# Designing a minibinder for cytochrome c6

The target is chloroplastic cytochrome c6 from Arabidopsis thaliana.

Target sequence: QTLDIQRGATLFNRACIGCHDTGGNIIQPGATLFTKDLERNGVDTEEEIYRVTYFGKGRMPGFGEKCTPRGQCTFGPRLQDEEIKLLAEFVKFQADQGWPTVSTD

Starting binder: SSGSYRLFIVGLKKSKLGRPRVLVVARNKETGEERVEVLTFKSKKEMKKWLKENGFPLTEENNKEAKKWVKKNIPPEYRDQVDFDELFQ

This is the structural model for those sequences.
């Protein structure tokens, strides 16, 4: 589980942090990854986070290998199903903790 | 849905780790709906390769659209991350 969270964090920093740094959202302030916004938007479970990450929602593009048409999907590298599962787990884990900053002792 | 979309890019300052980035907007030509993302590259070389592969010659028309889009869509507190000239360097 700890290894899976670390892998999710690495993927998040590669693919998501540009818009979602510290759990926020630079494009849609009411659609952050904090629990309050996840609940309001109906995306507060790992399964729903997975689905939104795979296919996209609103302005967020989909990252899944089967996401179509291309204009609704990332123009960066697509993510495999396992990678999206790890991201969903990481996002839920961080949301449950309030998006703590990384300790740099 | 049609397969028709318009792409334009917004230049951004480098990431906290010094990596080049762009904001990509894909607008559906028929509905006007947009998907928006930030792509971060390992290097300027990789970013230039991506631009070439996706047919993004840097043009004045792209920059005109990017400036209009940022004014309408990026909250003021995040606009300091935008650098319209970054892609010309």
């Amino acid at each position: 589980q700890t290894l899976d969270i670390q892998r999710g964090a690495t993927l998040f920093n590669r693919a998501c942090i540009g818009c979602h740094d510290t759990g926020g959202n630079i494009i849609q302030p009411g659609a952050t990854l904090f629990t309050k916004d996840l609940e309001r938007n109906g995306v507060d479970t790992e399964e729903e986070i997975y689905r939104v990450t795979y296919f996209g929602k609103g302005r967020m593009p989909g990252f899944g290998e089967k996401c179509t048409p291309r204009g609704q999907c990332t123009f960066g590298p697509r993510l495999q199903d396992e990678e999206i599962k790890l991201l969903a787990e990481f996002v839920k884990f961080q949301a449950d903790q309030g998006w703590p900053t990384v300790s740099t002792d | 849905s049609s397969g028709s979309y318009r792409l334009f890019i917004v230049g951004l300052k480098k990431s906290k780790l010094g990596r080049p980035r762009v904001l990509v907007v894909a607008r559906n030509k028929e509905t006007g709906e947009e998907r928006v993302e930030v792509l971060t590259f390992k290097s300027k070389k990789e970013m230039k390769k991506w631009l070439k592969e996706n047919g993004f010659p840097l043009t004045e028309e792209n920059n005109k659209e990017a400036k209009k889009w940022v004014k309408k869509n990026i909250p003021p507190e995040y606009r300091d991350q935008v650098d319209f000239d970054e892609l010309f360097q």

All structures and binding effects here are computed rather than measured, so they may be mistaken.

## The binder's sheet and the loop after helix 2

Problem: In which direction does changing the binder's alanine 26 to tyrosine and arginine 35 to alanine push binding?

Solution: Downward, by prediction, so the starting design remains the parent sequence, the best so far. On strand 3, Arg35 hydrogen-bonds to the backbone of target Gly58, Met60 and Gln72, whereas alanine only touches target Pro61. Tyr26 on strand 2 adds its own contact with that proline. The lost bonds probably matter, though neither change is tested alone.

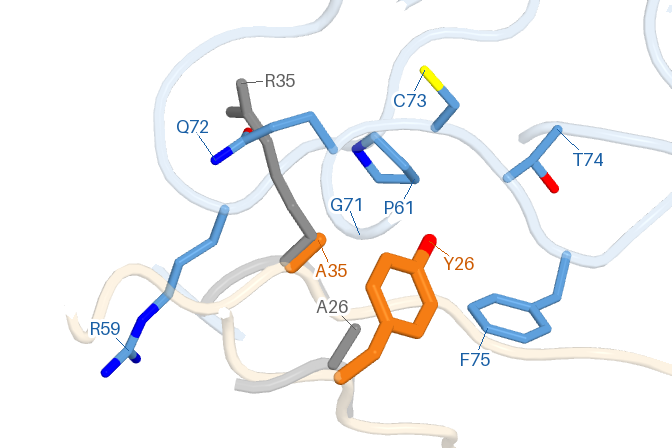
Arginine 35 to alanine and alanine 26 to tyrosine, with old side chains gray, new ones orange, and target residues including Pro61, Gln72 and Phe75 blue. Only one of the repeated predictions is pictured each time, with dashes for its possible hydrogen bonds; only those that persist from model to model count as bonds in the text.

Problem: Does changing valine 38 to leucine and tryptophan 69 to isoleucine leave binding intact?

Solution: No, predicted binding is impaired. Leu38 on strand 3 still meets target Gly18 and Cys19 and adds Ile27, while position 69 in helix 2 loses its faint touch on target Ile27 and Arg59. The binder shifts and its Glu34 loses a salt bridge to target Arg59, suggesting a poorer overall fit.

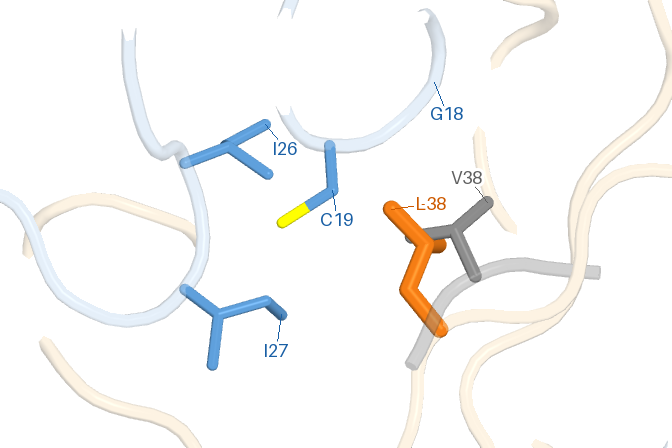
Valine 38 to leucine, beside target Gly18, Cys19 and Ile27.

Problem: Is the mutant with glutamate 37 to histidine and tyrosine 78 to leucine an upgrade or a downgrade?

Solution: A predicted downgrade. In the parent sequence, Glu37 on strand 3 hydrogen-bonds to target Thr74 and the Phe75 backbone, and the loop residue Tyr78 rests on target Ile26. The mutant cannot be placed reliably on the target, so its contacts offer no explanation.

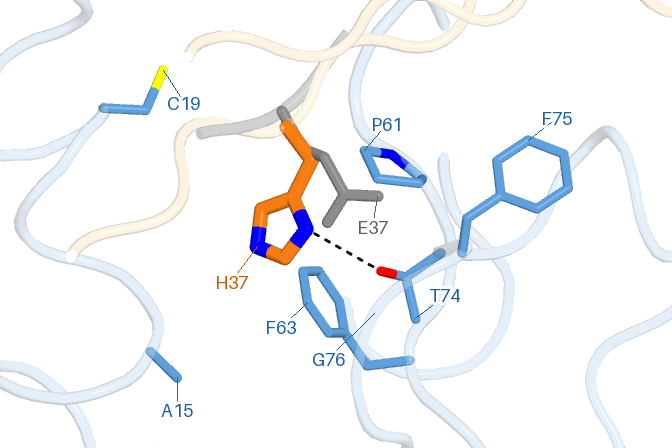
Glutamate 37 to histidine, near target Pro61, Thr74 and Phe75.

Problem: Is there any cause for concern in changing glutamate 37 to glutamine and proline 75 to asparagine?

Solution: No, binding is predicted to improve, and both changes enter the parent sequence. Gln37 keeps glutamate's hydrogen bonds without the charge and also lies against target Phe75. The loop residue Pro75 only touches target Pro29, whereas Asn75 also bonds to the backbone of target Asn25 and pairs backbones with target Ile26 and Ile27. Unlike proline, asparagine has a backbone NH to donate, which may help, but the credit cannot be divided.

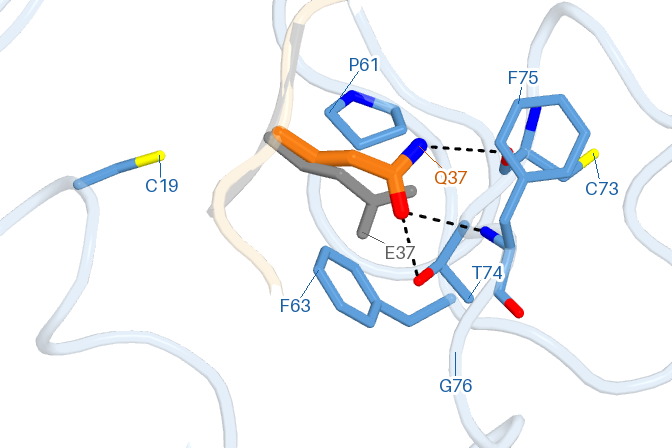
Glutamate 37 to glutamine, among target Pro61, Thr74 and Phe75.

Problem: How does changing phenylalanine 8 to leucine and asparagine 75 to proline affect the bound state?

Solution: Its computed stability is about the same, and neither change is kept. Position 8 on strand 1 has no lasting target contact with either side chain. Pro75 gives up the hydrogen bonds to target Asn25, Ile26 and Ile27, and the contacts do not explain why this costs so little.

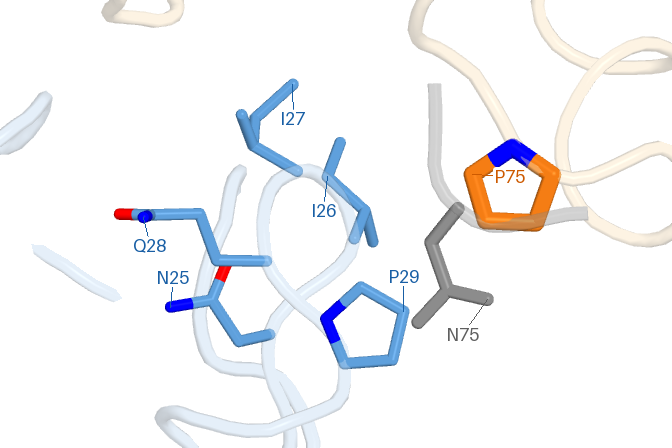
Asparagine 75 to proline, along target Asn25 to Pro29.

Problem: Does the mutant with tyrosine 5 to isoleucine and asparagine 73 to isoleucine bind more tightly or more loosely?

Solution: More loosely, in the model. On strand 1, Tyr5 covers target Gly71 and Phe75, but isoleucine reaches only the glycine. In helix 2, Asn73 lies against target Arg59 and hydrogen-bonds to it, while Ile73 offers only a backbone bond. Either loss could be responsible.

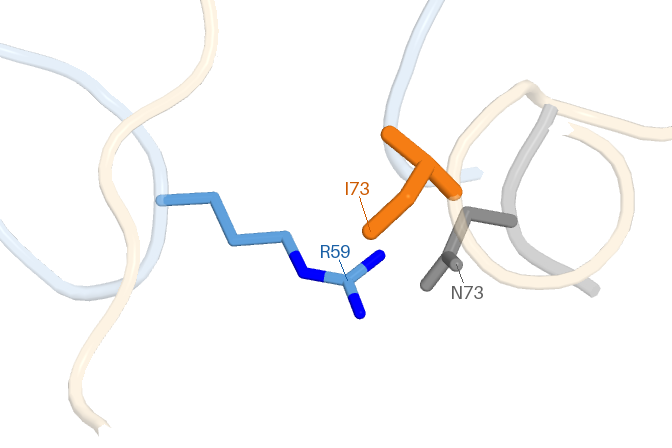
Asparagine 73 to isoleucine, beside target Arg59.

Problem: Which way does tyrosine 78 to methionine move binding?

Solution: Predicted binding goes down. Tyr78 lies across target Asn25 and Ile26, while methionine holds only Ile26. A broad, rigid ring seems to cover this target loop better than a flexible chain does.

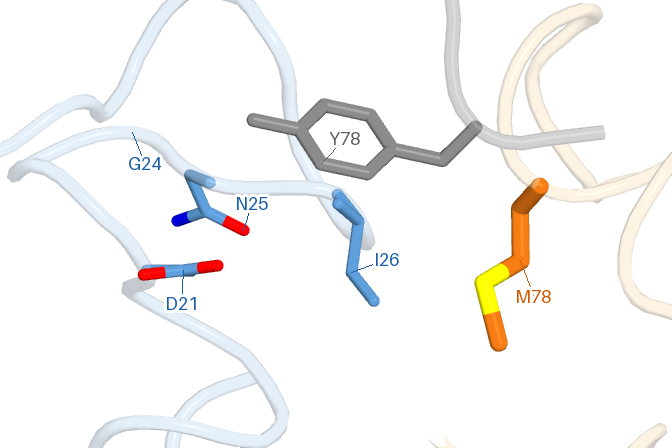
Tyrosine 78 to methionine, near target Asn25 and Ile26.

## Around target Phe75 and Ile26

Problem: Is binding preserved on changing glutamine 37 to asparagine and asparagine 73 to valine?

Solution: No, it is expected to weaken. The shorter Asn37 keeps the hydrogen bonds to target Thr74 and Phe75 but no longer nestles against that phenylalanine. Val73 still touches target Arg59, yet its side chain cannot hydrogen-bond. Both changes may contribute.

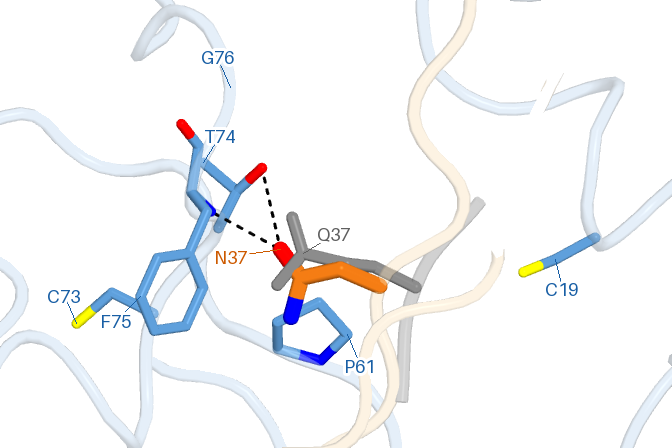
Glutamine 37 to asparagine, among target Pro61, Thr74 and Phe75.

Problem: Should glutamine 37 to leucine count as a step up or down from the parent sequence?

Solution: A large step down in predicted binding. Leu37 makes nonpolar contacts with target Pro61, Phe63 and Phe75, but the hydrogen bonds to target Thr74 and the Phe75 backbone vanish. Because this change stands alone, it strongly suggests that the site needs a polar partner, however greasy its surroundings look.

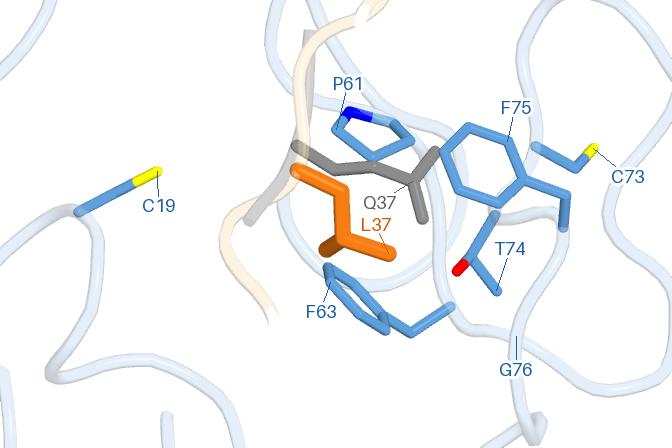
Glutamine 37 to leucine, among target Pro61, Phe63, Thr74 and Phe75.

Problem: Need we worry about changing tyrosine 5 to isoleucine and tyrosine 78 to glutamine?

Solution: Yes, binding is predicted to be much worse. Ile5 again misses target Phe75, and Gln78 leaves target Asn25 and Ile26 for Pro29. Binder Asn75 also loses its bond to target Asn25. Removing rings from two patches at once plausibly compounds the damage.

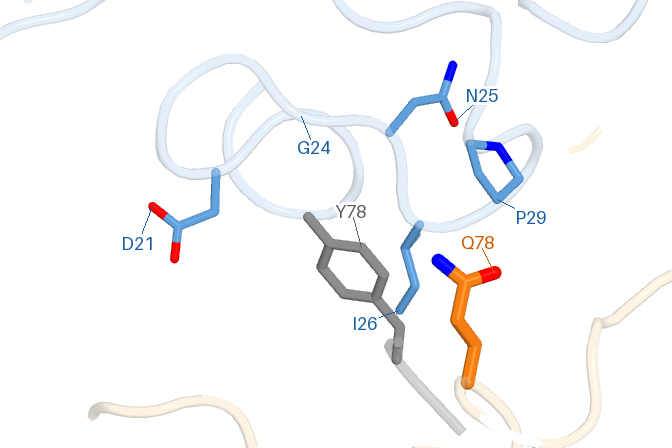
Tyrosine 78 to glutamine, near target Asn25, Ile26 and Pro29.

Problem: What does serine 2 to methionine do to the bound state?

Solution: It is about as stable in the model, and serine stays. Near the binder's N terminus, Ser2 has no regular partner, whereas methionine reaches target Gly71 and Phe75. However, binder Leu7 loses target Phe75 and binder Lys16 loses its salt bridge to target Asp21, so gains and losses may cancel.

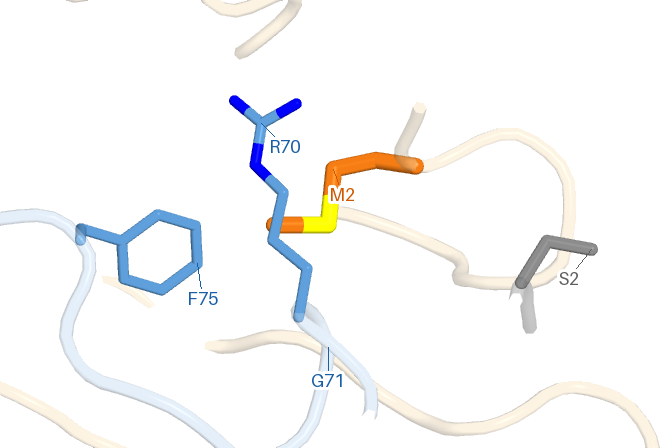
Serine 2 to methionine near target Arg70, Gly71 and Phe75, with the old binder laid onto the new pose.

Problem: With serine 1 to glycine and alanine 26 to serine, is binding tighter or looser?

Solution: Neither; predicted binding is similar, and the parent sequence stands. Position 1 has no settled contact either way. Ser26 stays against target Phe75 and trades packing on target Gly71 for a hydrogen bond to its backbone, apparently an even exchange.

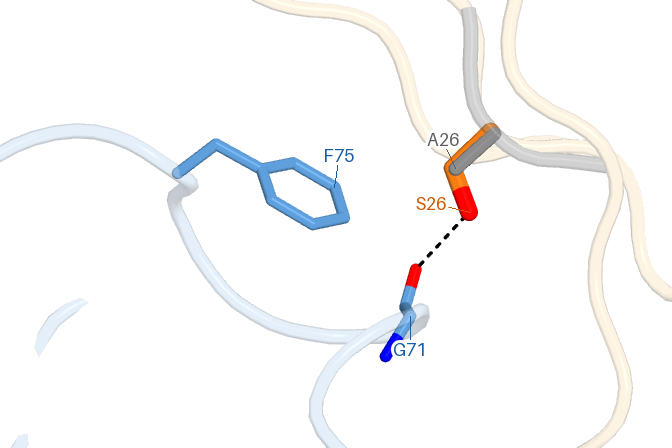
Alanine 26 to serine, beside target Gly71 and Phe75.

## Around target Ile27 and Arg59

Problem: In which direction does changing valine 36 to isoleucine and isoleucine 74 to valine send binding?

Solution: Downward, according to the prediction. Ile36 on strand 3 keeps valine's contacts with target Ile27 and Arg59, including the backbone pairing with the arginine. The smaller loop residue Val74 only grazes target Ile26, and binder Arg35 loses its bond to target Gly58. Either looser loop packing or a disturbed strand could account for the drop.

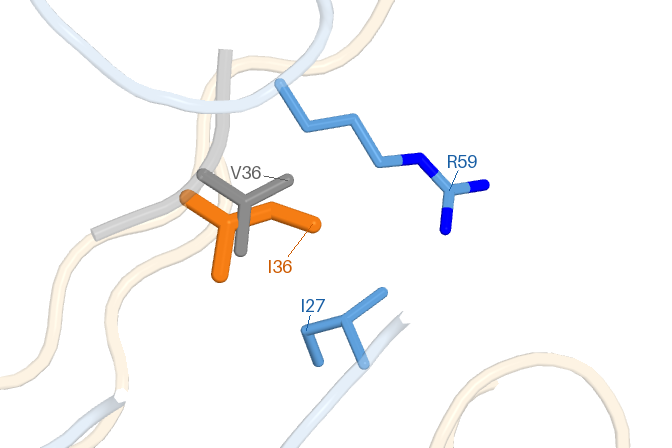
Valine 36 to isoleucine, beside target Ile27 and Arg59.

Problem: Does leucine 23 to methionine leave binding intact?

Solution: Yes, and predicted binding improves slightly, so Met23 joins the parent sequence. From strand 2, leucine just brushes target Ile27, while the longer methionine settles on both target Ile26 and Ile27. This extra hydrophobic contact probably supplies the small gain.

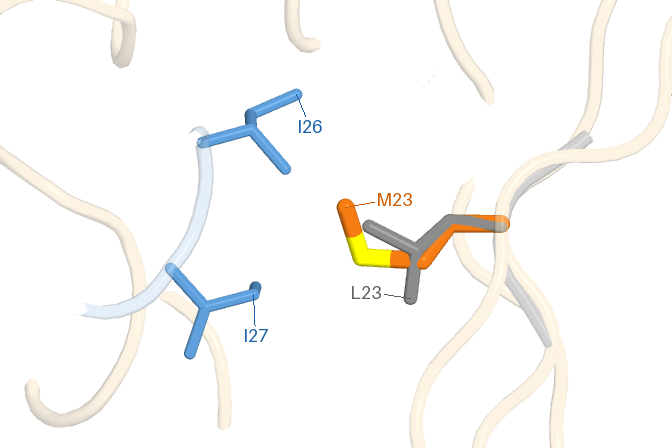
Leucine 23 to methionine, beside target Ile26 and Ile27.

Problem: Is asparagine 75 to proline, now on its own, an upgrade, a downgrade or a lateral move?

Solution: A downgrade in computed binding. Proline still touches target Ile26, Ile27 and Pro29 but makes none of asparagine's hydrogen bonds, which suggests those bonds are useful. The earlier neutral mutant also carried Leu8 and lacked Met23, so the cost may depend on the rest of the sequence.

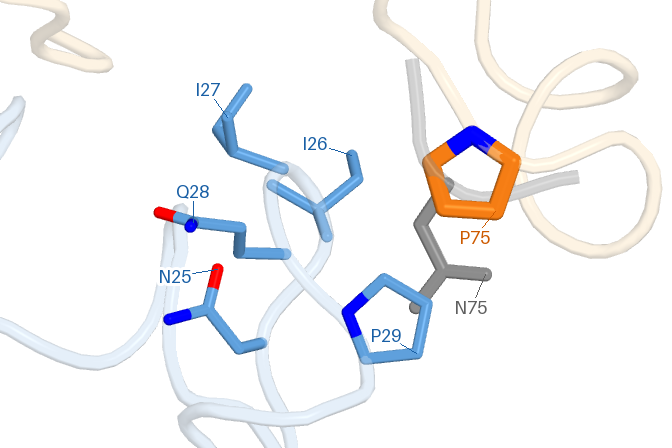
Asparagine 75 to proline, beside target Asn25, Ile26, Ile27 and Pro29.

Problem: Should changing phenylalanine 8 to leucine and arginine 35 to lysine concern us?

Solution: No, it is expected to enhance binding, and both changes enter the parent sequence. Lys35 keeps the positive charge, the packing and the bond to the backbone of target Gly58, and adds one to target Met60. Its compact ammonium group may suit these backbone carbonyls. Leu8 makes no consistent target contact, but an indirect contribution cannot be excluded.

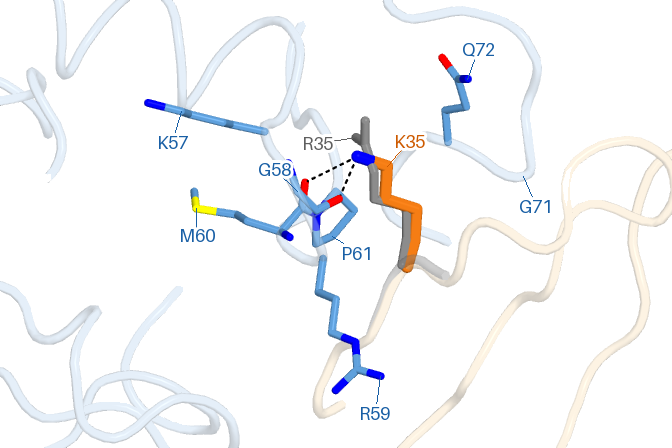
Arginine 35 to lysine, among target Gly58, Met60, Pro61 and Gln72.

Problem: How does the bound state respond to lysine 35 to arginine together with asparagine 75 to proline?

Solution: It is destabilised in the model. Arg35 bonds to the backbone of target Gly58, Met60 and Gln72, so it is not short of partners. Pro75 retains only target Pro29, and binder Met23 loses target Ile26. The loosened loop is a likely cause, although arginine may share in the effect.

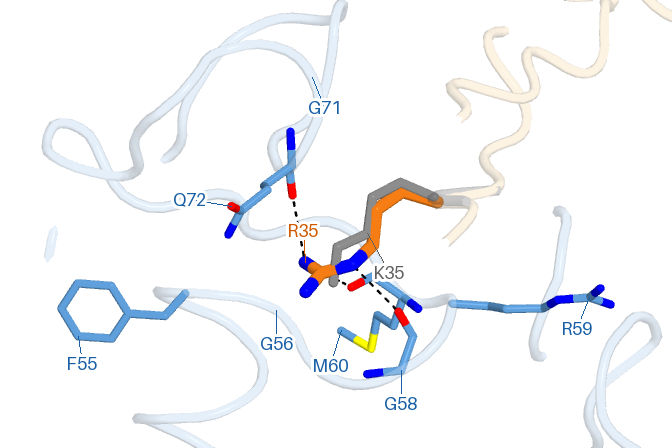
Lysine 35 to arginine, among target Gly58, Met60 and Gln72.

Problem: Does the mutant with methionine 23 to leucine and asparagine 63 to methionine hold the target more tightly or more loosely?

Solution: Neither; it is predicted to bind about as well, and the parent sequence is retained. Leu23 only skims target Ile26 and Ile27, and position 63 in helix 2 has no persistent contact either way. This fits with Met23 offering only a small advantage.

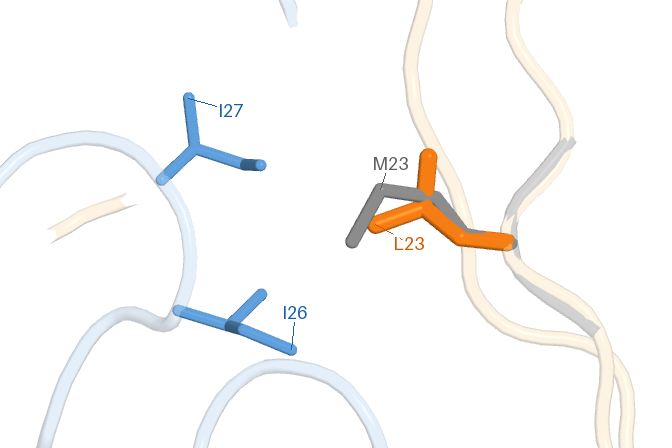
Methionine 23 to leucine, beside target Ile26 and Ile27.

## The whole interface

The best design carries phenylalanine 8 to leucine, leucine 23 to methionine, arginine 35 to lysine, glutamate 37 to glutamine and proline 75 to asparagine. It is predicted to bind far better than the start, with a confidently modelled interface.

Final binder: SSGSYRLLIVGLKKSKLGRPRVMVVARNKETGEEKVQVLTFKSKKEMKKWLKENGFPLTEENNKEAKKWVKKNINPEYRDQVDFDELFQ

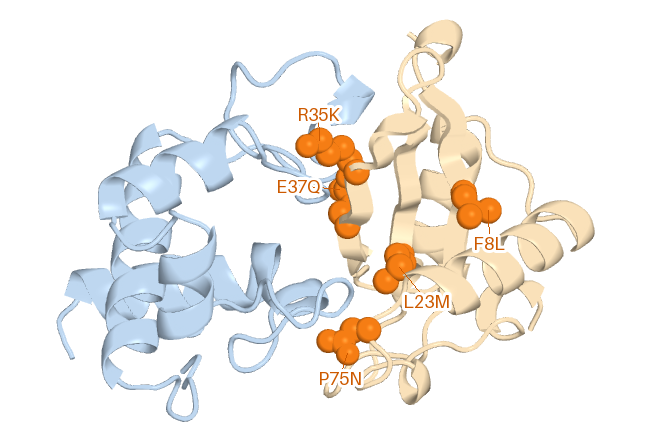
The final complex, with the target pale blue, the binder pale orange and side chains that differ from the start as orange spheres.

The predictions favor an interface centred on the binder's strand 3. There Val36 pairs backbones with target Arg59, a positive side chain at 35 (lysine in the best design) bonds to the target backbone, and Gln37 hydrogen-bonds to target Thr74 and Phe75. Around that strand, they favor Tyr5 and a small residue at 26 against target Phe75, and a polar Asn73 facing target Arg59.

The target loop from Asn25 to Pro29 appears to want both hydrogen bonds, from binder Asn75, and nonpolar cover, from binder Ile74, Tyr78 and, marginally, Met23. The predictions argue most strongly against leucine at binder position 37 and against replacing the tyrosines at 5 and 78 together. They also disfavor methionine at 78 and, in most settings tried, proline at 75.